# Tuning a minibinder against ribosomal protein L7Ae

The starting design is a 65-residue minibinder that lays a face of five beta strands against ribosomal protein L7Ae, an RNA-binding protein from Bacillota. All structures and binding effects described here are predicted by computation, and none has been measured at the bench.

Target sequence: MDSKEKLLGTLGLCQRAGKLKSGEFAVLEAIRKKTAIMVIVSNDASDNTKKEFSDKCSYYKVPIYFYGTMDELGHAIGKDVRTSLAITDAGFAKTLIKNLLSEKSTEEM

Starting binder sequence: DETVIEELSEAEAKSGELAREIENDGITLYVYAVKDKDGNNTMAMLLVADDGKKPPQAYLTAVAQ

Predicted complex (target, then binder):
């Protein structure tokens, strides 16, 4: 299983465990309420969407990361396209950070 | 156009101002306001397991400011 499959698989587990919010409104709400531990935004989200989430995460002190495409993120959690996800569990956040580091260190073009 | 994750030492993360502390399922997450290697304002996330055995590790978030 390659590093992208591990990361996307972890997102699916997080969704099934009820520890993930998806969709712009639900993610912004999780940021504002500080229930979001970290946020992932797709790389192919619009510049306006990326700026909105970056600004909100900075204001509320929620770590943000950019990863994948909206198709990949949506498919990983069994839904249509998703530009943004909020992780609400620290254990899953720790695992996702490990997956992101593996992706950085092992991803070749 | 990809996620940038940079590791920090616990000491480097703690040199910043603590902005957030979250305890969840035996893990405590700290968010520190820090500067990256280029001097940009950013955040570091420090994750500490409650068993106290593993050294904490810190990671920069994407630059938001």
């Amino acid at each position: 299983m390659d590093s992208k499959e591990k990361l996307l698989g972890t997102l699916g587990l997080c969704q099934r465990a009820g520890k993930l919010k998806s969709g712009e409104f639900a993610v912004l709400e999780a940021i504002r309420k500080k229930t979001a531990i970290m946020v992932i935004v797709s790389n192919d989200a619009s510049d306006n969407t990326k700026k909105e989430f970056s600004d909100k995460c900075s204001y509320y002190k929620v770590p943000i990361y950019f990863y994948g495409t909206m198709d990949e993120l949506g498919h990983a959690i069994g839904k249509d396209v998703r530009t943004s996800l909020a992780i609400t569990d620290a254990g899953f956040a720790k695992t996702l950070i490990k997956n992101l580091l593996s992706e950085k260190s092992t991803e070749e073009m | 156009d990809e996620t940038v994750i940079e590791e920090l030492s616990e000491a480097e993360a703690k040199s910043g101002e603590l902005a957030r502390e979250i305890e969840n399922d035996g893990i405590t997450l700290y968010v520190y306001a820090v500067k990256d290697k280029d001097g940009n304002n950013t955040m570091a996330m420090l994750l500490v397991a409650d068993d106290g055995k593993k050294p904490p590790q810190a990671y920069l978030t994407a630059v938001a400011q």

The binder's first and fifth strands form hydrogen bonds with the backbone of a target strand running from Ile64 to Phe66. Binder residues Ile5 and Tyr59 lean on a target helix that presents Ile97, Leu100 and Leu101, while binder Met43 and Met45 cover the target loop from Lys61 to Pro63. On the binder's second strand, Arg20 and Asn24 reach further stretches of target backbone. Each variant is compared with the reference, meaning the best design so far, which at first is this one.

The first variant carries T3N, on the binder's first strand, and its predicted effect is neutral. Threonine hydrogen-bonds to the backbone of target Phe66. Asparagine, another small polar residue, keeps that bond and also rests against target Tyr65 and Phe66. The added contact brings no clear benefit here, so the reference stays as it is.

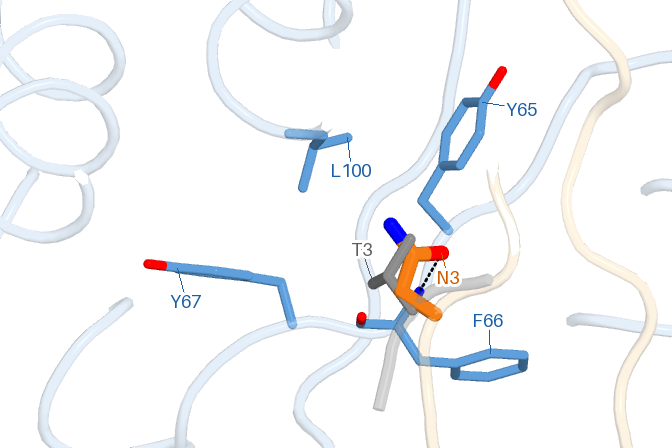
T3N in close-up, with the old side chain in gray, the new one in orange, and target Tyr65, Phe66, Tyr67 and Leu100 in blue. In every panel, a dashed line is a polar contact in that particular model; the text goes by what most predictions agree on, which may be fewer bonds.

Pairing L29V on the third strand with L47F on the fourth has a positive predicted effect. Leu29 only grazes target Ile37, whereas valine settles against both Ile37 and Ala90. Leu47 lies against target Lys94, and the broader phenylalanine extends to Ala93 and Ile97 on the same helix. Elsewhere, binder Val63 meets target Phe66, though binder Met45 leaves target Tyr65 and binder Ala62 loses its backbone bond to target Ile64. Better nonpolar coverage plausibly explains the gain, but the two mutations cannot be separated. Both enter the reference.

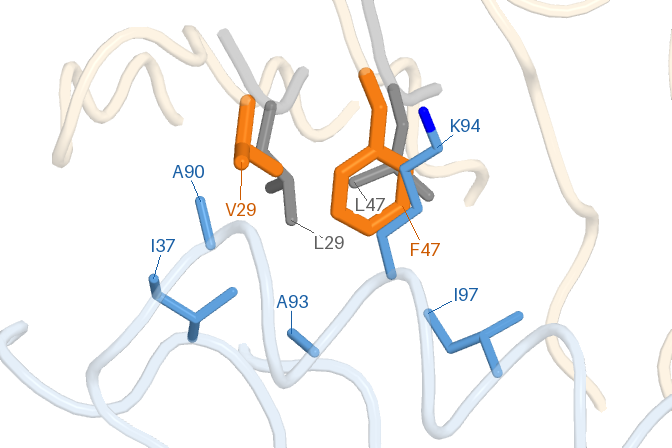
L29V and L47F with target Ile37, Ala90, Ala93, Lys94 and Ile97.

At the binder's N-terminus, D1R is predicted to be neutral. Aspartate just brushes target Asn43, and arginine makes similarly faint contact with Asn43 and Phe66. Even a charge reversal seems to matter little at this loose edge, and it is not kept.

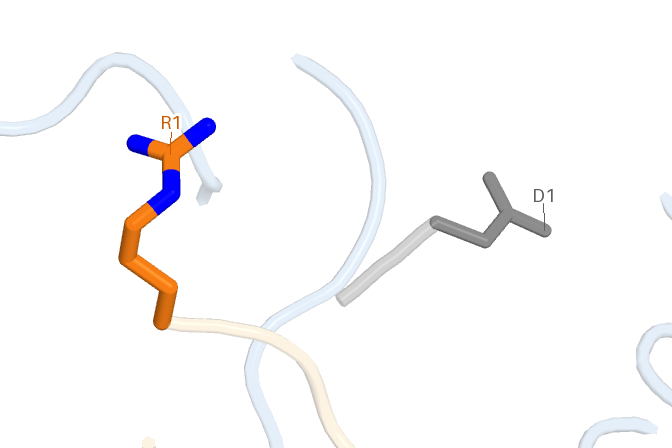
D1R, with the old binder overlaid on the new pose and no target residue near enough to draw.

The next variant combines A49E on the fourth strand with T61I on the fifth, and the predicted effect is positive. Ala49 has no steady partner, while glutamate reaches target Lys94 and forms a salt bridge. At binder position 61, isoleucine keeps threonine's contact with target Pro63 and trades Tyr65 for Ile97. It branches as threonine does but is entirely nonpolar, which should suit these neighbors. Either mutation could account for the gain, and the pair is carried forward.

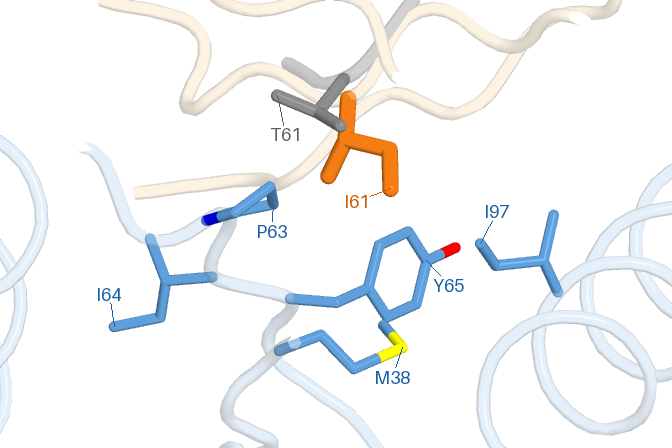
T61I among target Met38, Pro63, Ile64, Tyr65 and Ile97.

For A19L on the second strand together with M43A on the fourth, the predicted effect is strongly negative. In the reference, binder Ala19 touches target Lys61, and binder Met43 stretches across target Ser58, Lys61, Val62 and Pro63. Neither replacement holds a steady contact. The whole binder shifts, and its Asp1 and Thr3 no longer lie against target Phe66. Cutting methionine down to a methyl group may remove a support for the pose, although this pair alone cannot assign the blame. The variant is dropped.

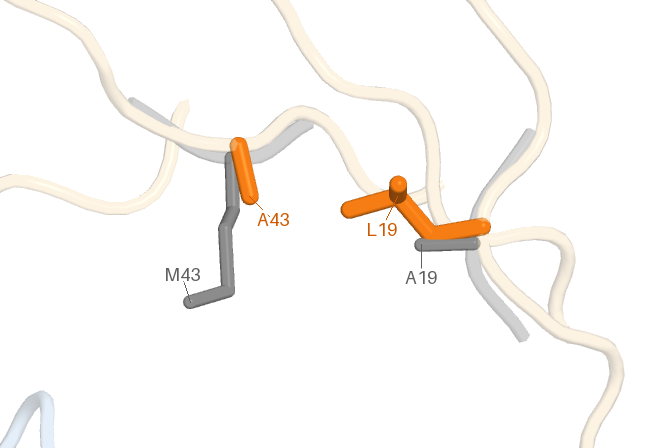
A19L and M43A, with the old binder overlaid on the new pose and no target residue within drawing range.

N24Q lengthens an amide side chain on the second strand, with a neutral predicted effect. Glutamine preserves the hydrogen bond to the backbone of target Ala90 and the contact with Asp89. It adds a bond to the backbone of target Thr88 but gives up Ile37, which looks like an even trade. The reference retains Asn24.

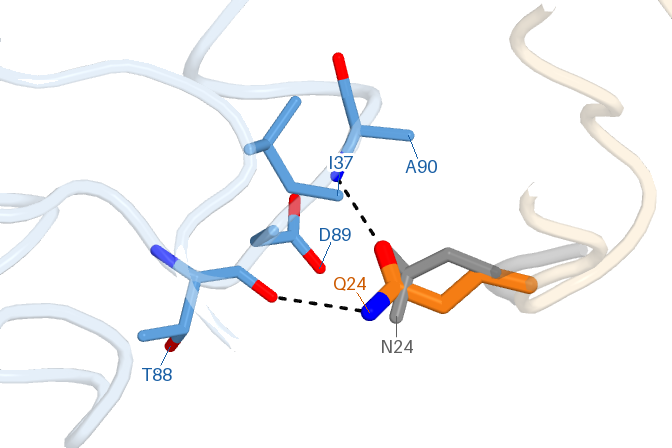
N24Q beside target Ile37, Thr88, Asp89 and Ala90.

T3N now appears on the updated reference, and this time its predicted effect is positive. Both threonine and asparagine lie against target Tyr65 and Phe66 and bond to the Phe66 backbone, so the local contacts do not explain the difference. Binder Val63 does gain contact with target Ile64 and Phe66, perhaps reflecting a closer fit along that strand. Asn3 joins the reference, a reminder that a mutation's value can depend on the sequence around it.

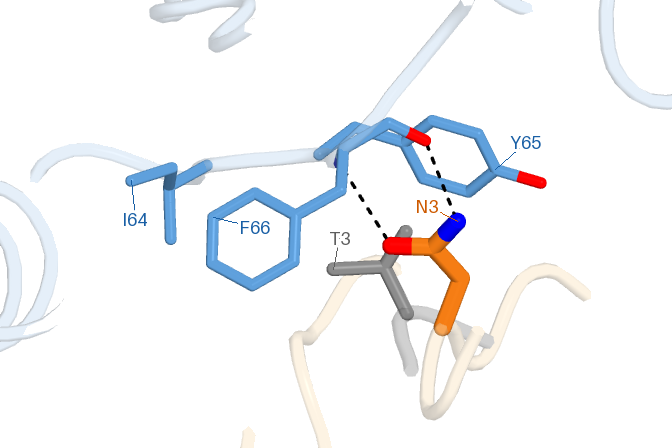
T3N next to target Ile64, Tyr65 and Phe66.

On its own, A19L is neutral in the prediction and is not adopted. Leucine touches target Lys61 just as alanine does, while binder Val29 slips away from target Ala90. This tolerance points to M43A as the likelier cause of the earlier pair's large loss, although the reference has changed a little since then.

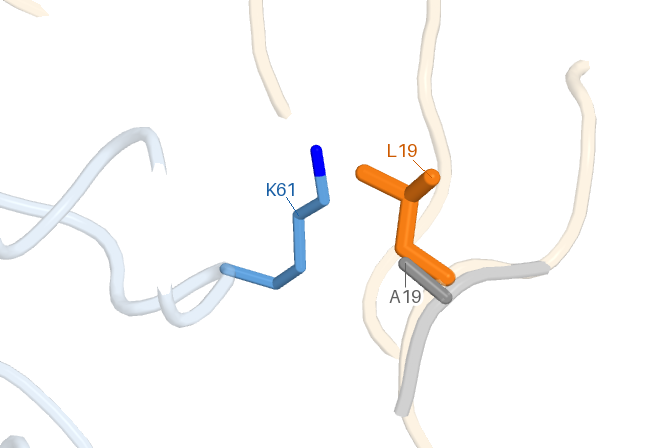
A19L alongside target Lys61.

D1S puts serine at the N-terminus and has a positive predicted effect, making this variant the reference. Neither residue has a lasting contact with the target, so the contacts offer no explanation. Losing the negative charge is not a sufficient account either, because arginine also removes it and brings no gain on an earlier reference.

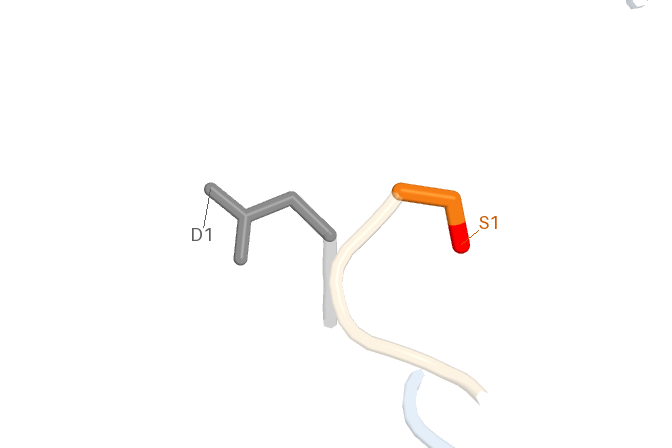
D1S, with no target residue close enough to appear.

The predicted effect of E6M, on the first strand, is neutral. Glutamate skims target Leu101 and Lys104, and methionine only skims Leu101, so the new hydrophobic side chain apparently finds little to cover. Elsewhere, binder Met45 gains target Ile97, while binder Ile5 loses its backbone bond to target Lys104 and binder Phe47 loses target Ala90. Glu6 stays.

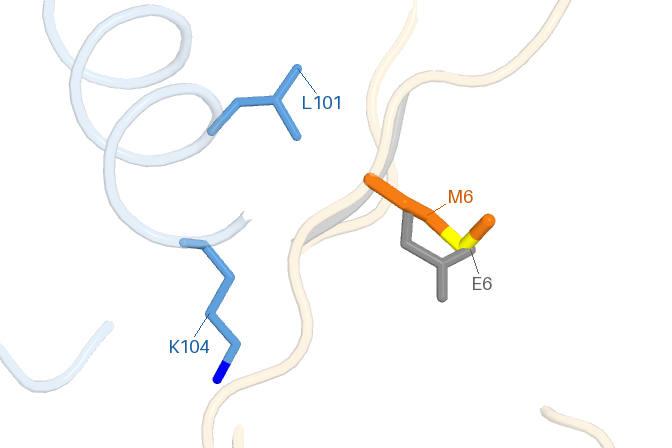
E6M near target Leu101 and Lys104.

On the same strand, V4E also leaves predicted binding essentially unchanged. Valine and glutamate each make only glancing contact with target Tyr65. Side chains alternate sides along a beta strand, so position 4 probably points away from the surface that binder residues 3 and 5 engage. The reference keeps valine.

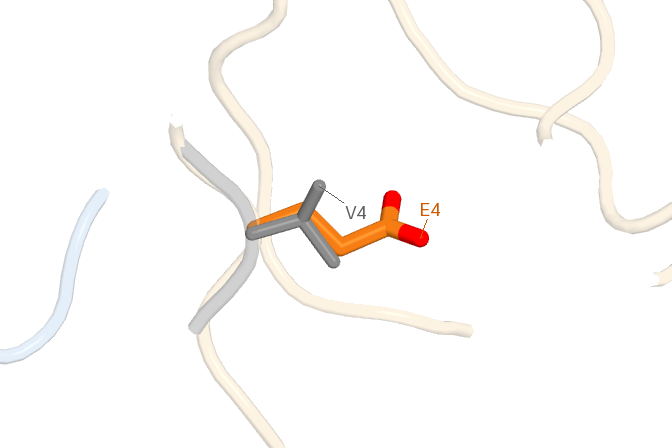
V4E, with no target residue near enough to be shown.

Reversing a charge on the fourth strand with E49K has a neutral predicted effect. The salt bridge to target Lys94 disappears, and the new lysine finds no stable partner. Exposed salt bridges often contribute little, because water competes for both charges. The result hints that T61I mattered more in the earlier pair, though that mutation is never tested alone. Glu49 remains in the reference.

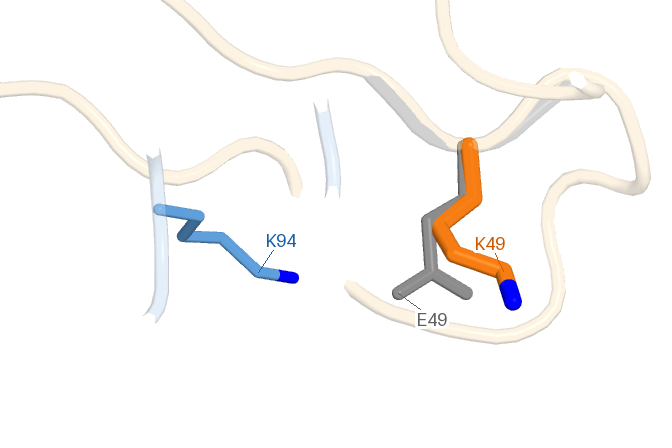
E49K and target Lys94.

With I5Y, on the first strand, the predicted effect is strongly negative. Isoleucine nestles among target Tyr65, Ile97, Leu100, Leu101 and Lys104. Tyrosine keeps the backbone bond to Lys104 but no longer fits against that residue or Ile97. Binder Ile61 also exchanges target Ile97 for Tyr65, and binder Phe47 loses target Ala90. A long, rigid ring with a polar tip seems a poor match for this hydrophobic recess, with effects that spread to its neighbors. Isoleucine is retained.

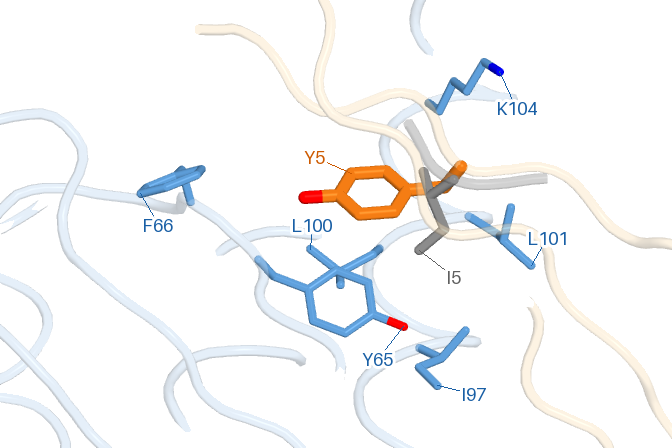
I5Y among target Tyr65, Phe66, Ile97, Leu100, Leu101 and Lys104.

M43L, on the fourth strand, comes out neutral in the prediction. Leucine covers target Lys61, Val62 and Pro63 as methionine does, although binder Val31 loses touch with target Pro63. The position appears to need nonpolar bulk more than methionine in particular. With no advantage to the swap, the reference is unchanged.

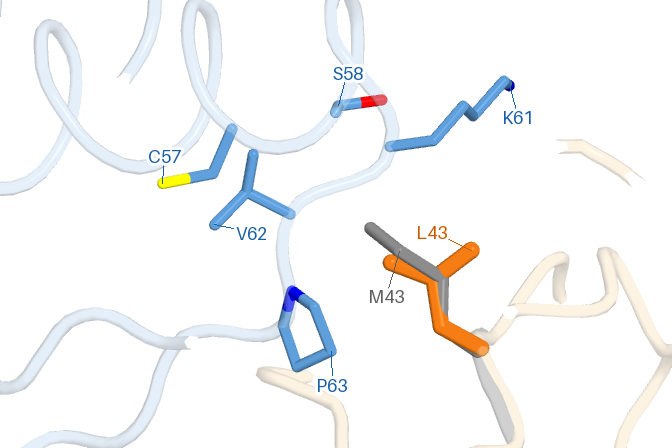
M43L against target Cys57, Ser58, Lys61, Val62 and Pro63.

On the fifth strand, Y59H has a negative predicted effect and is set aside. Both rings contact target Ile97 and Leu101, and the visible loss lies elsewhere, between binder Phe47 and target Ala90. Histidine is smaller and more polar than tyrosine, so it may shield this hydrophobic patch less well even while touching the same residues.

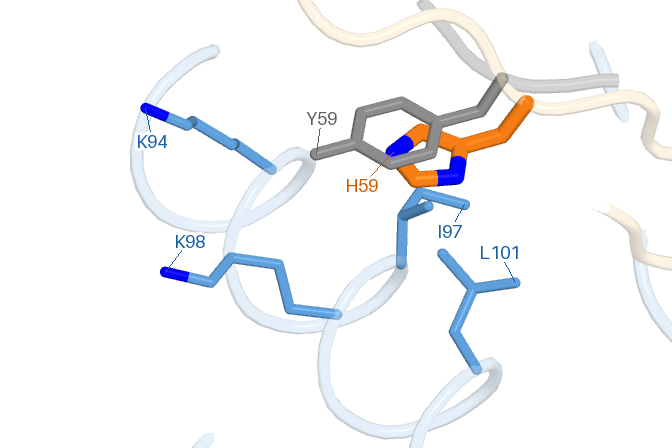
Y59H facing target Lys94, Ile97, Lys98 and Leu101.

Combining R20E on the second strand with Y59Q gives a strongly negative predicted effect. Arg20 donates hydrogen bonds to the backbone of target Lys34, Ala36 and Lys61. Glutamate cannot do this, though it stays against Lys61 and forms a salt bridge with Lys34. Binder Gln59, meanwhile, leaves target Ile97 and Leu101 for Lys94. Binder Gln57 loses its bond to that lysine, and binder Asn24 and Val63 lose target Ile37 and Ile64, respectively. Both the polar anchoring and the hydrophobic cover probably suffer, in unknown shares, and neither mutation is kept.

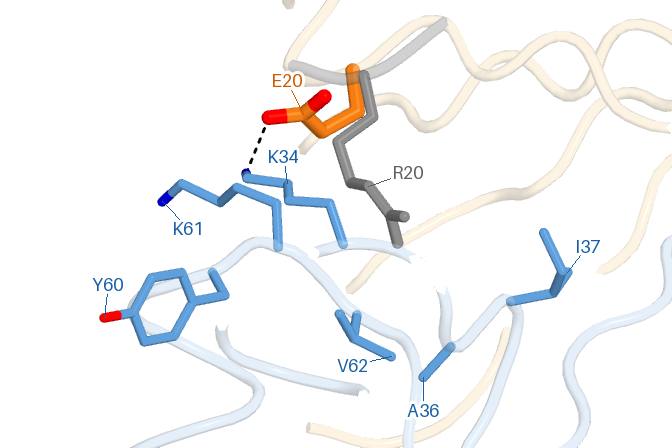
R20E with target Lys34, Ala36, Ile37, Tyr60, Lys61 and Val62.

The variant carrying M43T and Y59M is predicted to have a strongly negative effect as well. Threonine is too short to span target Lys61, Val62 and Pro63, and it only grazes the proline. Binder Met59 still reaches target Ile97 and Leu101, but without a flat aromatic face. The uncovered loop fits the pattern at binder position 43, where leucine is tolerated and short side chains accompany large losses. Y59M may contribute too, and the reference stands.

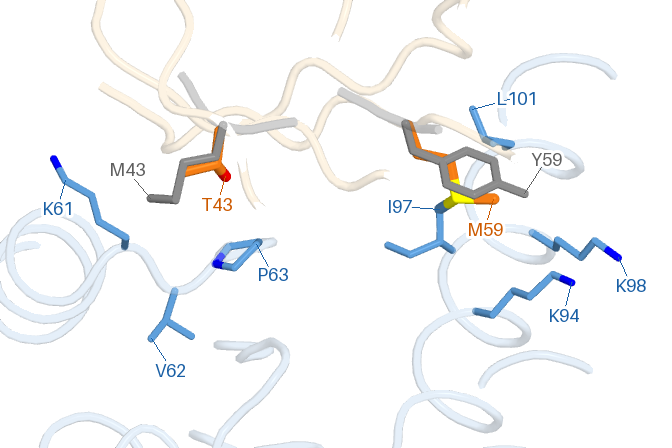
M43T and Y59M with target Lys61, Val62, Pro63, Lys94, Ile97, Lys98 and Leu101.

For R20F alone, the predicted effect is negative. Phenylalanine rests against target Lys34 and Val62 but has no donor groups to replace arginine's bonds to the target backbone. Binder Asn24 also loses target Ile37, while binder Met45 gains target Ile97. Together with the glutamate variant, this suggests that hydrogen bond donation, perhaps helped by positive charge, is what counts here. Arg20 stays.

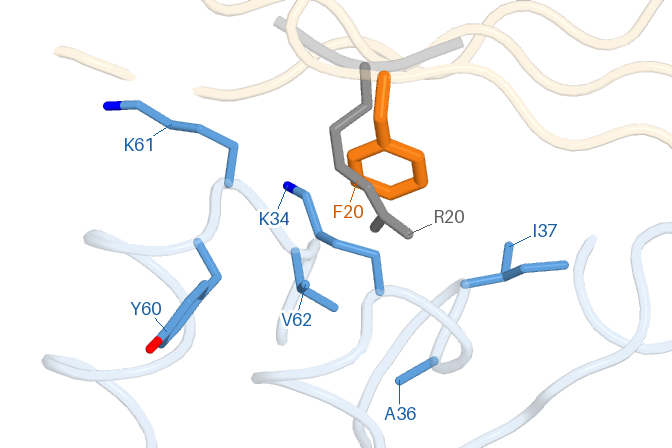
R20F beside target Lys34, Ala36, Ile37, Tyr60, Lys61 and Val62.

V29Y and M45Y place tyrosines on the third and fourth strands, and the predicted effect is strongly negative. Binder Tyr29 gives up valine's contact with target Ala90, instead lying against Ile37 and bonding to its backbone. Binder Tyr45 touches target Pro63 as methionine does, but binder Val31 loses that proline. The contacts hardly explain so large a loss, though two bulky rings may crowd the middle of the interface. The pair is discarded.

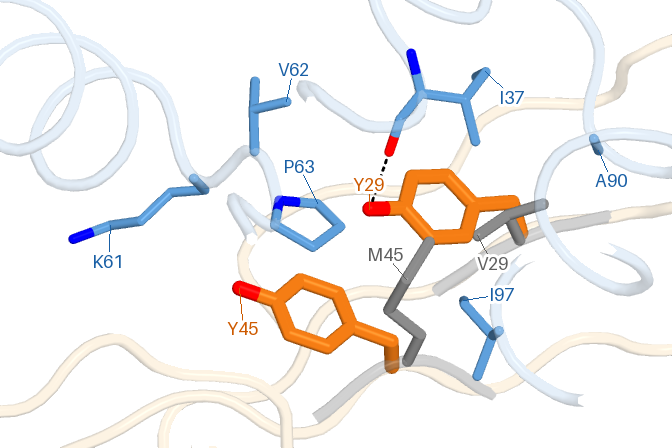
V29Y and M45Y with target Ile37, Lys61, Val62, Pro63, Ala90 and Ile97.

The best design overall is therefore the reference carrying D1S, T3N, L29V, L47F, A49E and T61I. Relative to the start, their combined predicted effect is strongly positive, and the interface is modelled with confidence.

Final binder sequence: SENVIEELSEAEAKSGELAREIENDGITVYVYAVKDKDGNNTMAMLFVEDDGKKPPQAYLIAVAQ

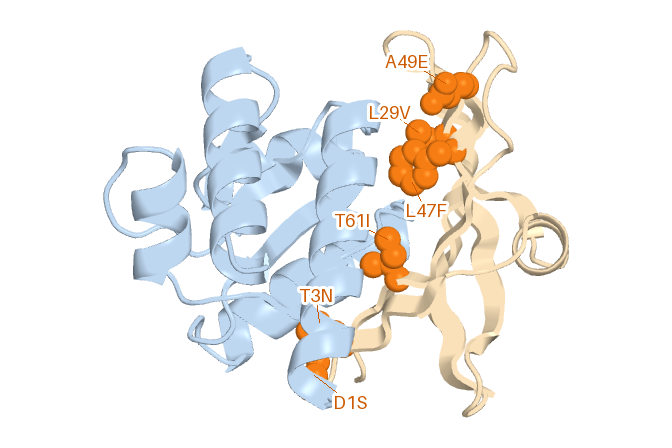
The final complex, with the target in pale blue, the binder in pale orange, and side chains that differ from the start as orange spheres.

Against L7Ae, the predictions favor a closely fitted nonpolar face bordered by hydrogen bonds to the target backbone. The target helix around Ile97 and Leu101 is best served by isoleucine at binder position 5 and tyrosine at 59. Binder Val29, Phe47 and Ile61 extend that face, though the evidence for each comes from paired mutations. Over the target's Lys61 to Pro63 loop, binder position 43 appears to need a sizeable nonpolar side chain such as methionine or leucine. For the target's exposed backbone, the favored binder residues are arginine at 20, asparagine at 3 in the final context, and either asparagine or glutamine at 24.

Binder positions 4, 6, 19 and 49 tolerate the single substitutions tried, and serine is favored at 1 for no evident structural reason. The predictions argue against tyrosine at 5, histidine at 59 and side chains that cannot donate hydrogen bonds at 20. With less certainty about the individual causes, they also disfavor short residues at 43, glutamine or methionine at 59, and tyrosines at 29 and 45 together.